# Editing a nanobody against a Streptomyces EFG/EF2 domain protein

The target was a translation elongation factor EFG/EF2 domain-containing protein from Streptomyces, possibly a single domain of it.

Target sequence: MTTEPRTFPPRTLSAVKAVYARQAGCPSSFALAVADFEPRAEGVRFGTADTCTVPGWPDARVTELQEAFGSGVREELEEFATLNPGTTVAVAVVLRSIKVHEVDSHPRAFRQVGRQAVQNALAAAYGPPSTPWPRLS

Starting nanobody, numbered sequentially along the chain: EVQLVESGGGLVQAGESLRLSCAASGSLSGVFSLGWYRQPPGKQREGVAAISNNGRILYAESVKGRFAISKANAKNTVYLQMNSLRPEDTAVYYCKVSDIDDNYWGQGTQVTVSS

Computed backbone of the complex, before any changes:
Amino acid sequence: MTTEPRTFPPRTLSAVKAVYARQAGCPSSFALAVADFEPRAEGVRFGTADTCTVPGWPDARVTELQEAFGSGVREELEEFATLNPGTTVAVAVVLRSIKVHEVDSHPRAFRQVGRQAVQNALAAAYGPPSTPWPRLS
Amino acid sequence: EVQLVESGGGLVQAGESLRLSCAASGSLSGVFSLGWYRQPPGKQREGVAAISNNGRILYAESVKGRFAISKANAKNTVYLQMNSLRPEDTAVYYCKVSDIDDNYWGQGTQVTVSS
Repeated sequence: MTTEPRTFPPRTLSAVKAVYARQAGCPSSFALAVADFEPRAEGVRFGTADTCTVPGWPDARVTELQEAFGSGVREELEEFATLNPGTTVAVAVVLRSIKVHEVDSHPRAFRQVGRQAVQNALAAAYGPPSTPWPRLS
Repeated sequence: EVQLVESGGGLVQAGESLRLSCAASGSLSGVFSLGWYRQPPGKQREGVAAISNNGRILYAESVKGRFAISKANAKNTVYLQMNSLRPEDTAVYYCKVSDIDDNYWGQGTQVTVSS
């Protein structure tokens, strides 16, 4: 029985939206991100669009959240690659925009939404997690 | 959709107090943030105070100890108590509500503090 080889992403996945929101957490958390997942020849690259800004917030705070998002993306892609050796991961991930809540948006929330963005991109590429492949966690 | 109506602005002397109110109509998700921003003359809009749905609070350093944000959930209303006002607090004050996907702004209320 032949299964088709997989590459991630198999095509450009544009405007993948992810939301991480936990009101009962400690601390409570909110993060929203929109990112593109573009195929490349090899490896994982992370970038941010020049328009990924938060008006009224210092650039250093916004950069910290963008970097936390990128860390979450890398963690989830690495875990996926480890558990799915038949799939080649070769992607440029471009963070297009984020939305924050003044009190509840912090690096941990953005790390988590980065993981969620990868899960959503996988679902866009291959269908919901109820397909035959097991989910990473 | 959410509509916001601010009230309570005015002209006061330095050292006096004002209380701003912002009444929200419409439905909010269970995940939202409420806040006050201000725009001083000739400057960009800046954050003043925010309160999350679960009651966590953040203040700008310039207002800590003088301003207090609160909310009345039953009335969908957020308040800003402004004590020990200074001329540099002169600005148009805006209420903001951030939901999951959308931000909503009030029309603004003028606060003027004379020396």

All structures and outcomes described here were computed rather than measured.

1. The first step combined S98L and D102E in the binder's CDR3. S98 had only grazed target K99, H101 and E102, while D102 made a backbone hydrogen bond with target K99. The binder with these edits was predicted to be a far weaker hit than the parent, meaning the best design so far, and was dropped. It had no reliable placement on the target. Leucine may have been too bulky so close to the target, though the edits were not tested separately.

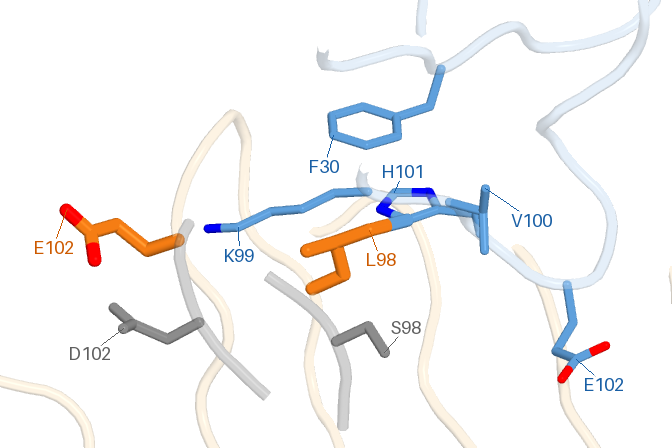
S98L and D102E near target F30, K99, V100, H101 and E102, with old side chains gray, new ones orange and target residues blue. The close-ups each come from a single predicted structure, whose polar contacts are dashed; the text goes by what most predictions agree on, which may be fewer bonds.

2. Next came D99L and N103S, also in CDR3. Binder D99 had backbone hydrogen bonds with target K99 and H101, and binder N103 was hydrogen-bonded to the same lysine. Here the edits lowered predicted binding sharply, and the parent stayed. No dependable complex emerged. Leucine can make the same backbone bonds in principle, so if that edit was responsible, it may have changed the shape of the loop.

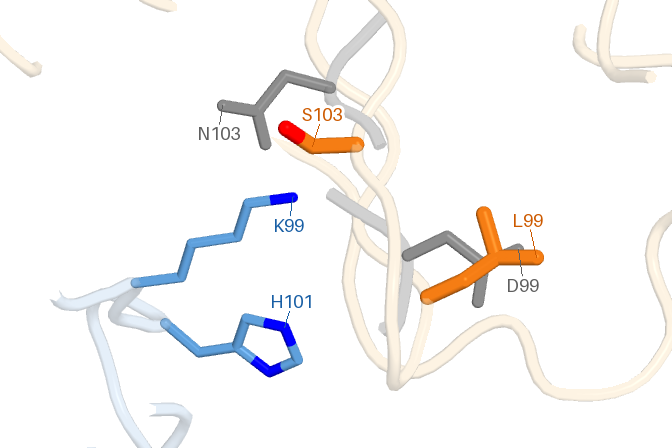
D99L and N103S beside target K99 and H101.

3. A50L and R56S changed CDR2. Binder A50 had rested against target E102, while R56 had a hydrogen bond to target S28, contact with V103 and a salt bridge to D104. The computed effect was strongly unfavorable for binding, and neither edit was kept. The binding geometry was uncertain, but leucine could have crowded the glutamate, and serine lacks arginine's reach and charge.

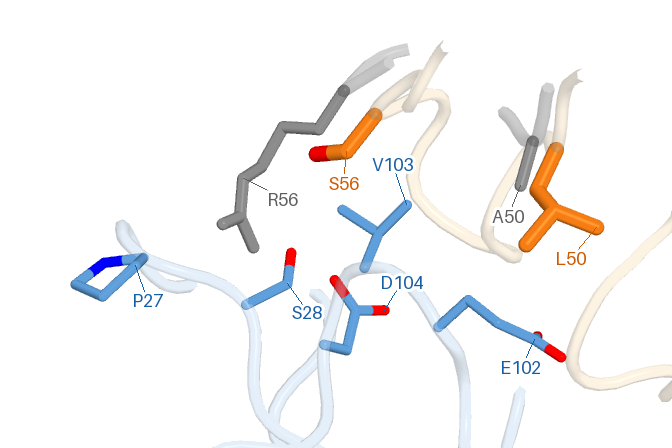
A50L and R56S with target P27, S28, E102, V103 and D104.

4. G30N in CDR1 was paired with D99M. Binder G30 had brushed target Q23, and D99 held the backbone bonds with target K99 and H101. This binder was modelled as a much weaker hit than the parent and was set aside. Without a trustworthy structure the cause remained open, although, as in step 2, a hydrophobic side chain had replaced the aspartate.

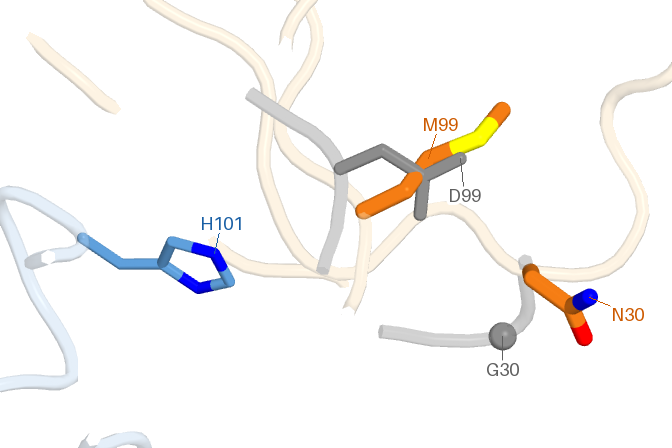
G30N and D99M, shown with target H101.

5. A50V and R56Y altered the binder alanine lying against target E102 and the arginine spanning target S28, V103 and D104. Here the pair greatly reduced expected binding, so the parent was retained. The variant could not be placed with confidence. Valine branches close to the backbone and may have crowded the glutamate, while tyrosine could not have replaced the salt bridge.

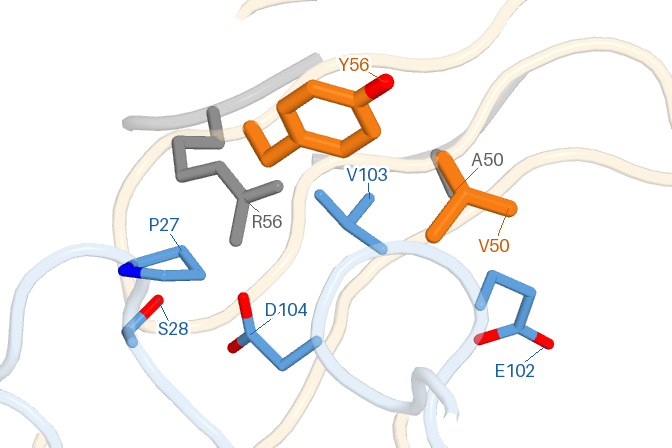
A50V and R56Y laid onto the parent's pose, with target P27, S28, E102, V103 and D104.

6. This step made S52D in CDR2 and D101S in CDR3. Binder S52 had sat against target V103, and binder D101 formed a salt bridge with target K17. The predicted effect on binding was very unfavorable, and the edits were discarded. There was no clear bound arrangement to inspect. One plausible cause was repulsion between the new aspartate and nearby target D104, though the K17 salt bridge was given up at the same time.

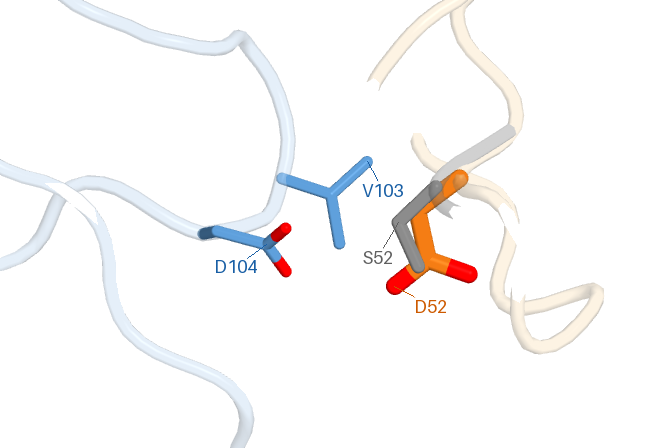
S52D beside target V103 and D104.

7. S33P in CDR1 came with I100Y in CDR3. Binder S33 had touched target H101 and hydrogen-bonded to E102, while binder I100 leaned on target F30. The resulting binder was a far weaker predicted hit than the parent and went no further. Its position on the target was unresolved. Proline removes the serine hydroxyl and constrains the backbone, and tyrosine needs more room than isoleucine, so either could have been responsible.

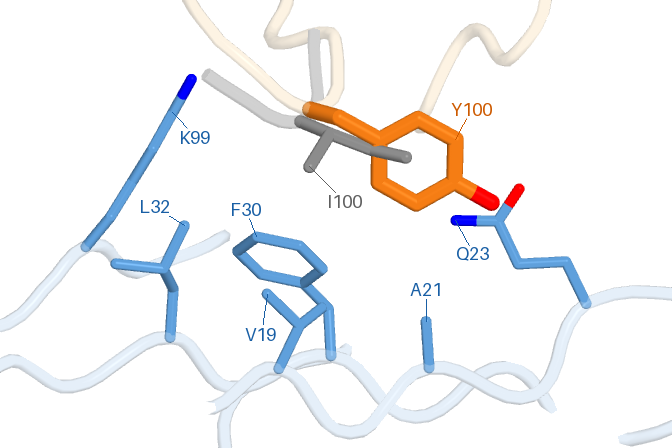
I100Y among target V19, A21, Q23, F30, L32 and K99.

8. F32H and S33G changed neighbors in CDR1. Binder F32 had made only glancing contact with target H101, whereas S33 lay against that histidine and bonded to target E102. Here the edits cut computed binding severely, and the parent stood. No convincing complex was found. Glycine, like proline, has no hydroxyl to offer the glutamate, which suggested a shared cause without isolating it.

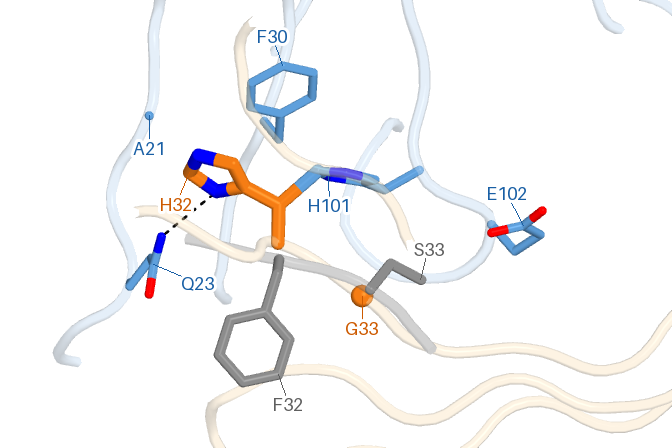
F32H and S33G with target A21, Q23, F30, H101 and E102.

9. S98Q and D101Y replaced the binder serine that skimmed target K99, H101 and E102 and the aspartate paired with target K17. The modelled effect was heavily unfavorable for binding, and both were dropped. The new contacts could not be read reliably. As in step 1, a larger side chain at binder position 98 may have lacked room, and the tyrosine added bulk of its own.

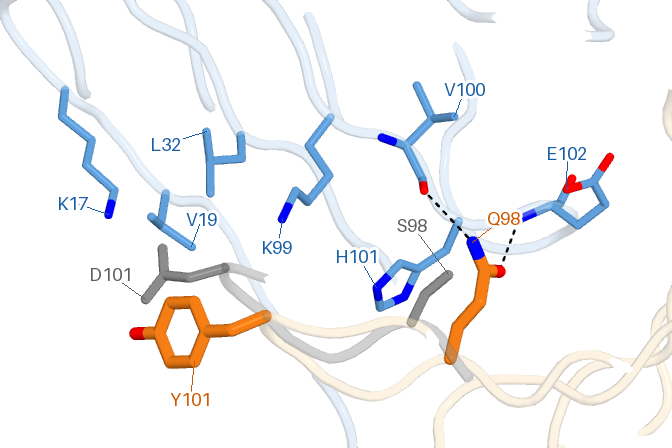
S98Q and D101Y with target K17, V19, L32 and K99 through E102.

10. N53S in CDR2 was combined with D101L. Binder N53 had lightly touched target Q23, and D101 carried the salt bridge to target K17. The binder with these edits was predicted to be a stronger hit than the parent and took its place. S53 still only brushed Q23, and L101 grazed target K17, L32 and K99. Elsewhere, binder framework residue G47 gained a backbone-to-backbone hydrogen bond with target G56. The contacts of the edited residues did not explain the gain, which may have reflected a shift in how the nanobody sat. The salt bridge appeared dispensable, making its loss a less likely explanation for steps 6 and 9.

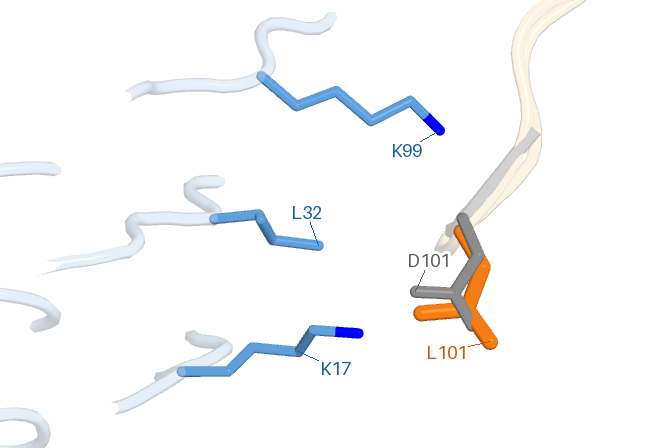
D101L near target K17, L32 and K99.

11. I51L and S52N were made in CDR2 of the new parent. Binder I51 had scarcely reached target V103, while S52 rested against it. Here the edits raised predicted binding, and both were carried forward. L51 remained peripheral, but N52 lay against target V103 and D104 and hydrogen-bonded to the latter. Binder K96 also settled against target E102. In exchange, binder V31 lost its contact with target F30, N54 its hydrogen bond to target S28, and R56 its salt bridge to target D104. N52 seemed the likelier contributor, though it was not tested alone. Its neutral amide can donate a hydrogen bond to a carboxylate that the aspartate of step 6 would tend to repel.

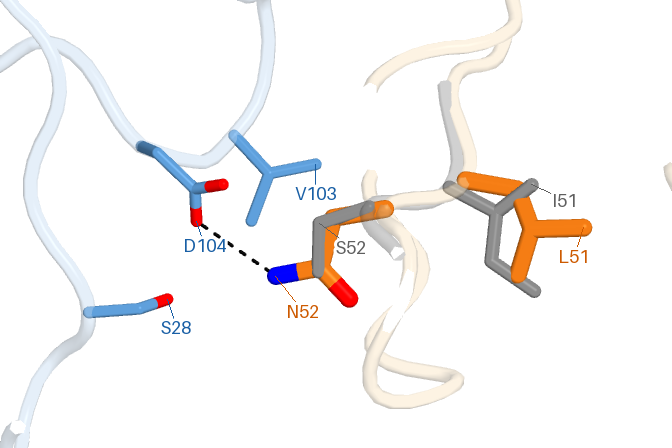
I51L and S52N with target S28, V103 and D104.

12. R56V and D99Q followed. In this parent, binder R56 lay against target V103, and D99 had a backbone hydrogen bond with target H101. The expected effect was unfavorable for binding, so the parent was kept. V56 and Q99 preserved those same contacts. Binder N54 regained its bond to target S28 and L101 met target V19, but N52 no longer sat closely against target D104. That loosening may have mattered, although the contacts gave no clear explanation.

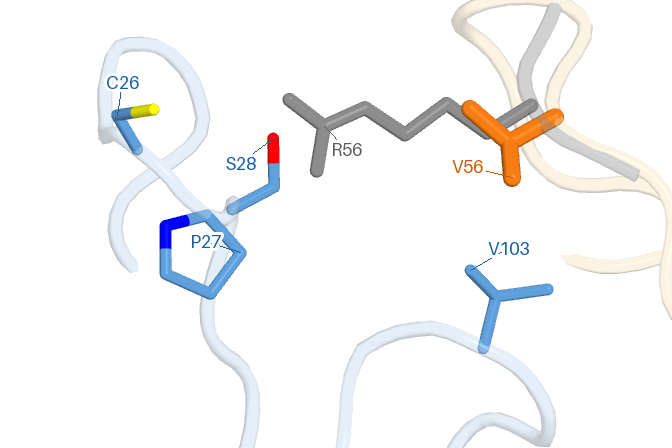
R56V beside target C26, P27, S28 and V103.

13. A50V was tried with D99T. Binder A50 still abutted target E102, and D99 retained its backbone bond with target H101. This binder was computed to be a far weaker hit than the parent and was discarded. It lacked a well-defined binding mode. Every enlargement of A50 had now ended this way, consistent with tight space beside the glutamate, but the change at D99 was also a suspect.

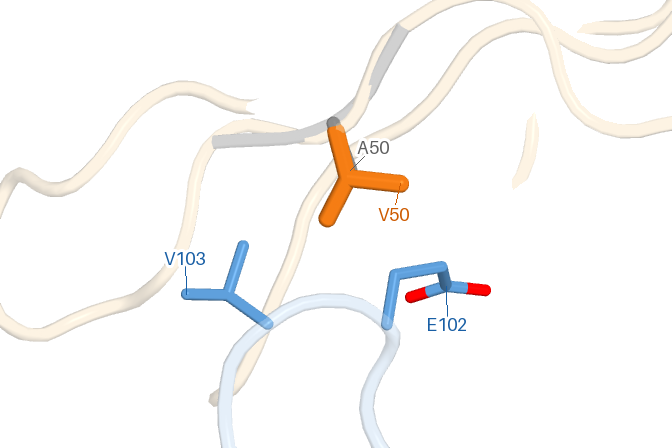
A50V laid onto the parent's pose, with target E102 and V103.

14. L58A in CDR2 and S98G in CDR3 both trimmed side chains. Binder L58 had marginal contact with target E102 and V103, as did S98 with target H101. Here the pair lowered modelled binding steeply, and the parent remained. No credible pose was obtained, and such light contacts did not account for so large a loss. Glycine may have made CDR3 too flexible, or the leucine may have supported the binder's own structure.

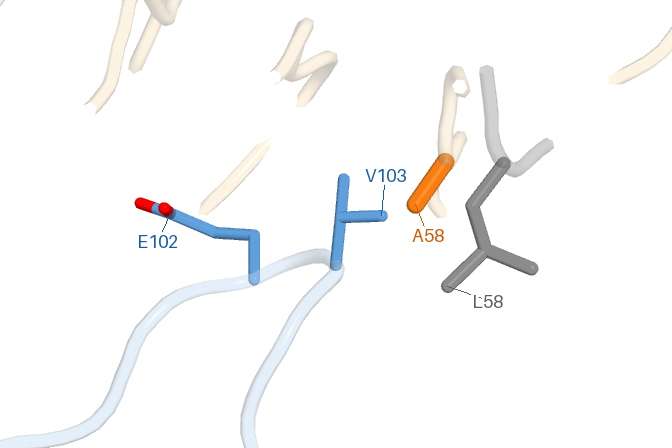
L58A near target E102 and V103.

15. F32L in CDR1 was paired with N103D in CDR3. By now binder F32 lay against target Q23 and H101, while binder N103 just reached target V100. The predicted effect was favorable for binding, and this design became the parent. Binder L32 kept the phenylalanine's partners, and D103 brushed target K99. Binder N52 gained a hydrogen bond to target S28, and S98 made closer contact with target H101. The smaller leucine may have let the loops settle, and the aspartate may have benefited from the lysine's charge, although no salt bridge appeared. Their contributions could not be separated.

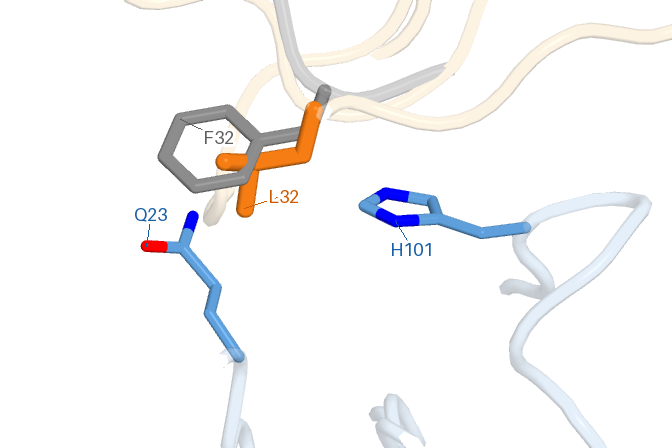
F32L with target Q23 and H101.

16. L58W and D99F introduced aromatic rings. Binder L58 had grazed target E102 and V103, and D99 made its backbone bond with target H101. The binder with these edits was predicted to be a much weaker hit than the parent and was not kept. W58 lay against target E102, and the backbone bond at F99 went to target K99 instead. Binder L32 gained contact with target F30, and I100 a backbone bond with target K99. However, binder S33 lost its hydrogen bond to target E102, and framework Y37 lost both its contact with target G56 and its hydrogen bond to target W57. The added bulk probably shifted the nanobody, trading useful interactions for less valuable ones.

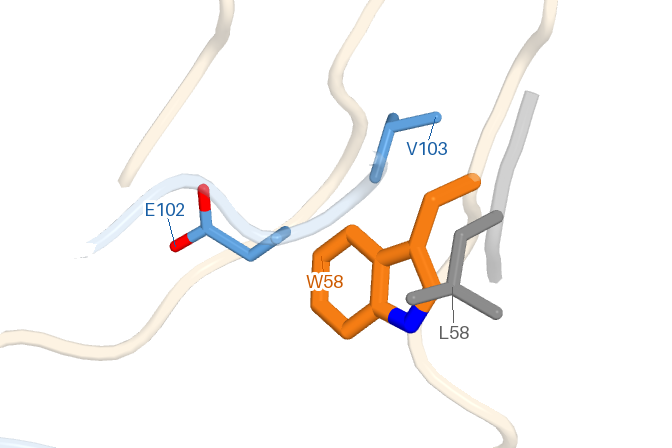
L58W beside target E102 and V103.

The best design was the one from step 15, carrying F32L, I51L, S52N, N53S, D101L and N103D. It was predicted to bind far better than the starting nanobody, and its interface was modelled with confidence.

Final sequence: EVQLVESGGGLVQAGESLRLSCAASGSLSGVLSLGWYRQPPGKQREGVAALNSNGRILYAESVKGRFAISKANAKNTVYLQMNSLRPEDTAVYYCKVSDILDDYWGQGTQVTVSS

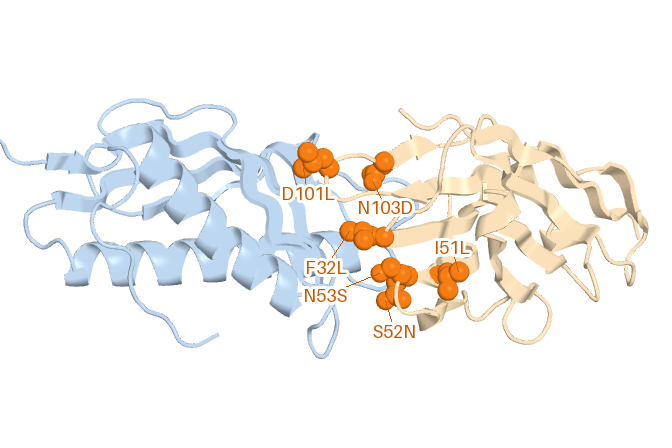
The whole final complex, with the target pale blue, the binder pale orange and side chains that differ from the start as orange spheres.

The predictions favored a binder built around the target loop from V100 to D104, especially E102. That glutamate took a salt bridge from binder K96 and hydrogen bonds from S33 and Y37, with A50 alongside, suggesting a need for a positive charge, hydroxyl donors and a small neighbor. K96 also bonded to the backbone of target V100. Target H101 was held by binder L32, S33 and S98 and by a backbone bond with D99.

Around this core, the models favored neutral amides in CDR2, with binder N52 bonding to target S28 and D104, and N54 to the backbone of target Q23. The binder's framework also took part, with Y37, R45 and G47 meeting target G56, and Y37 bonding to target W57. Leucine was accommodated at binder positions 32 and 101, and the salt bridge to target K17 was not required.

The predictions disfavored binders that enlarged A50 or S98, removed the hydroxyl of S33 or S98, put an acid at position 52, or replaced R56, L58 or D99. Because all edits came in pairs, these were trends rather than isolated effects. Taken together, they favored preserving the polar network around target E102 and keeping extra bulk away from it.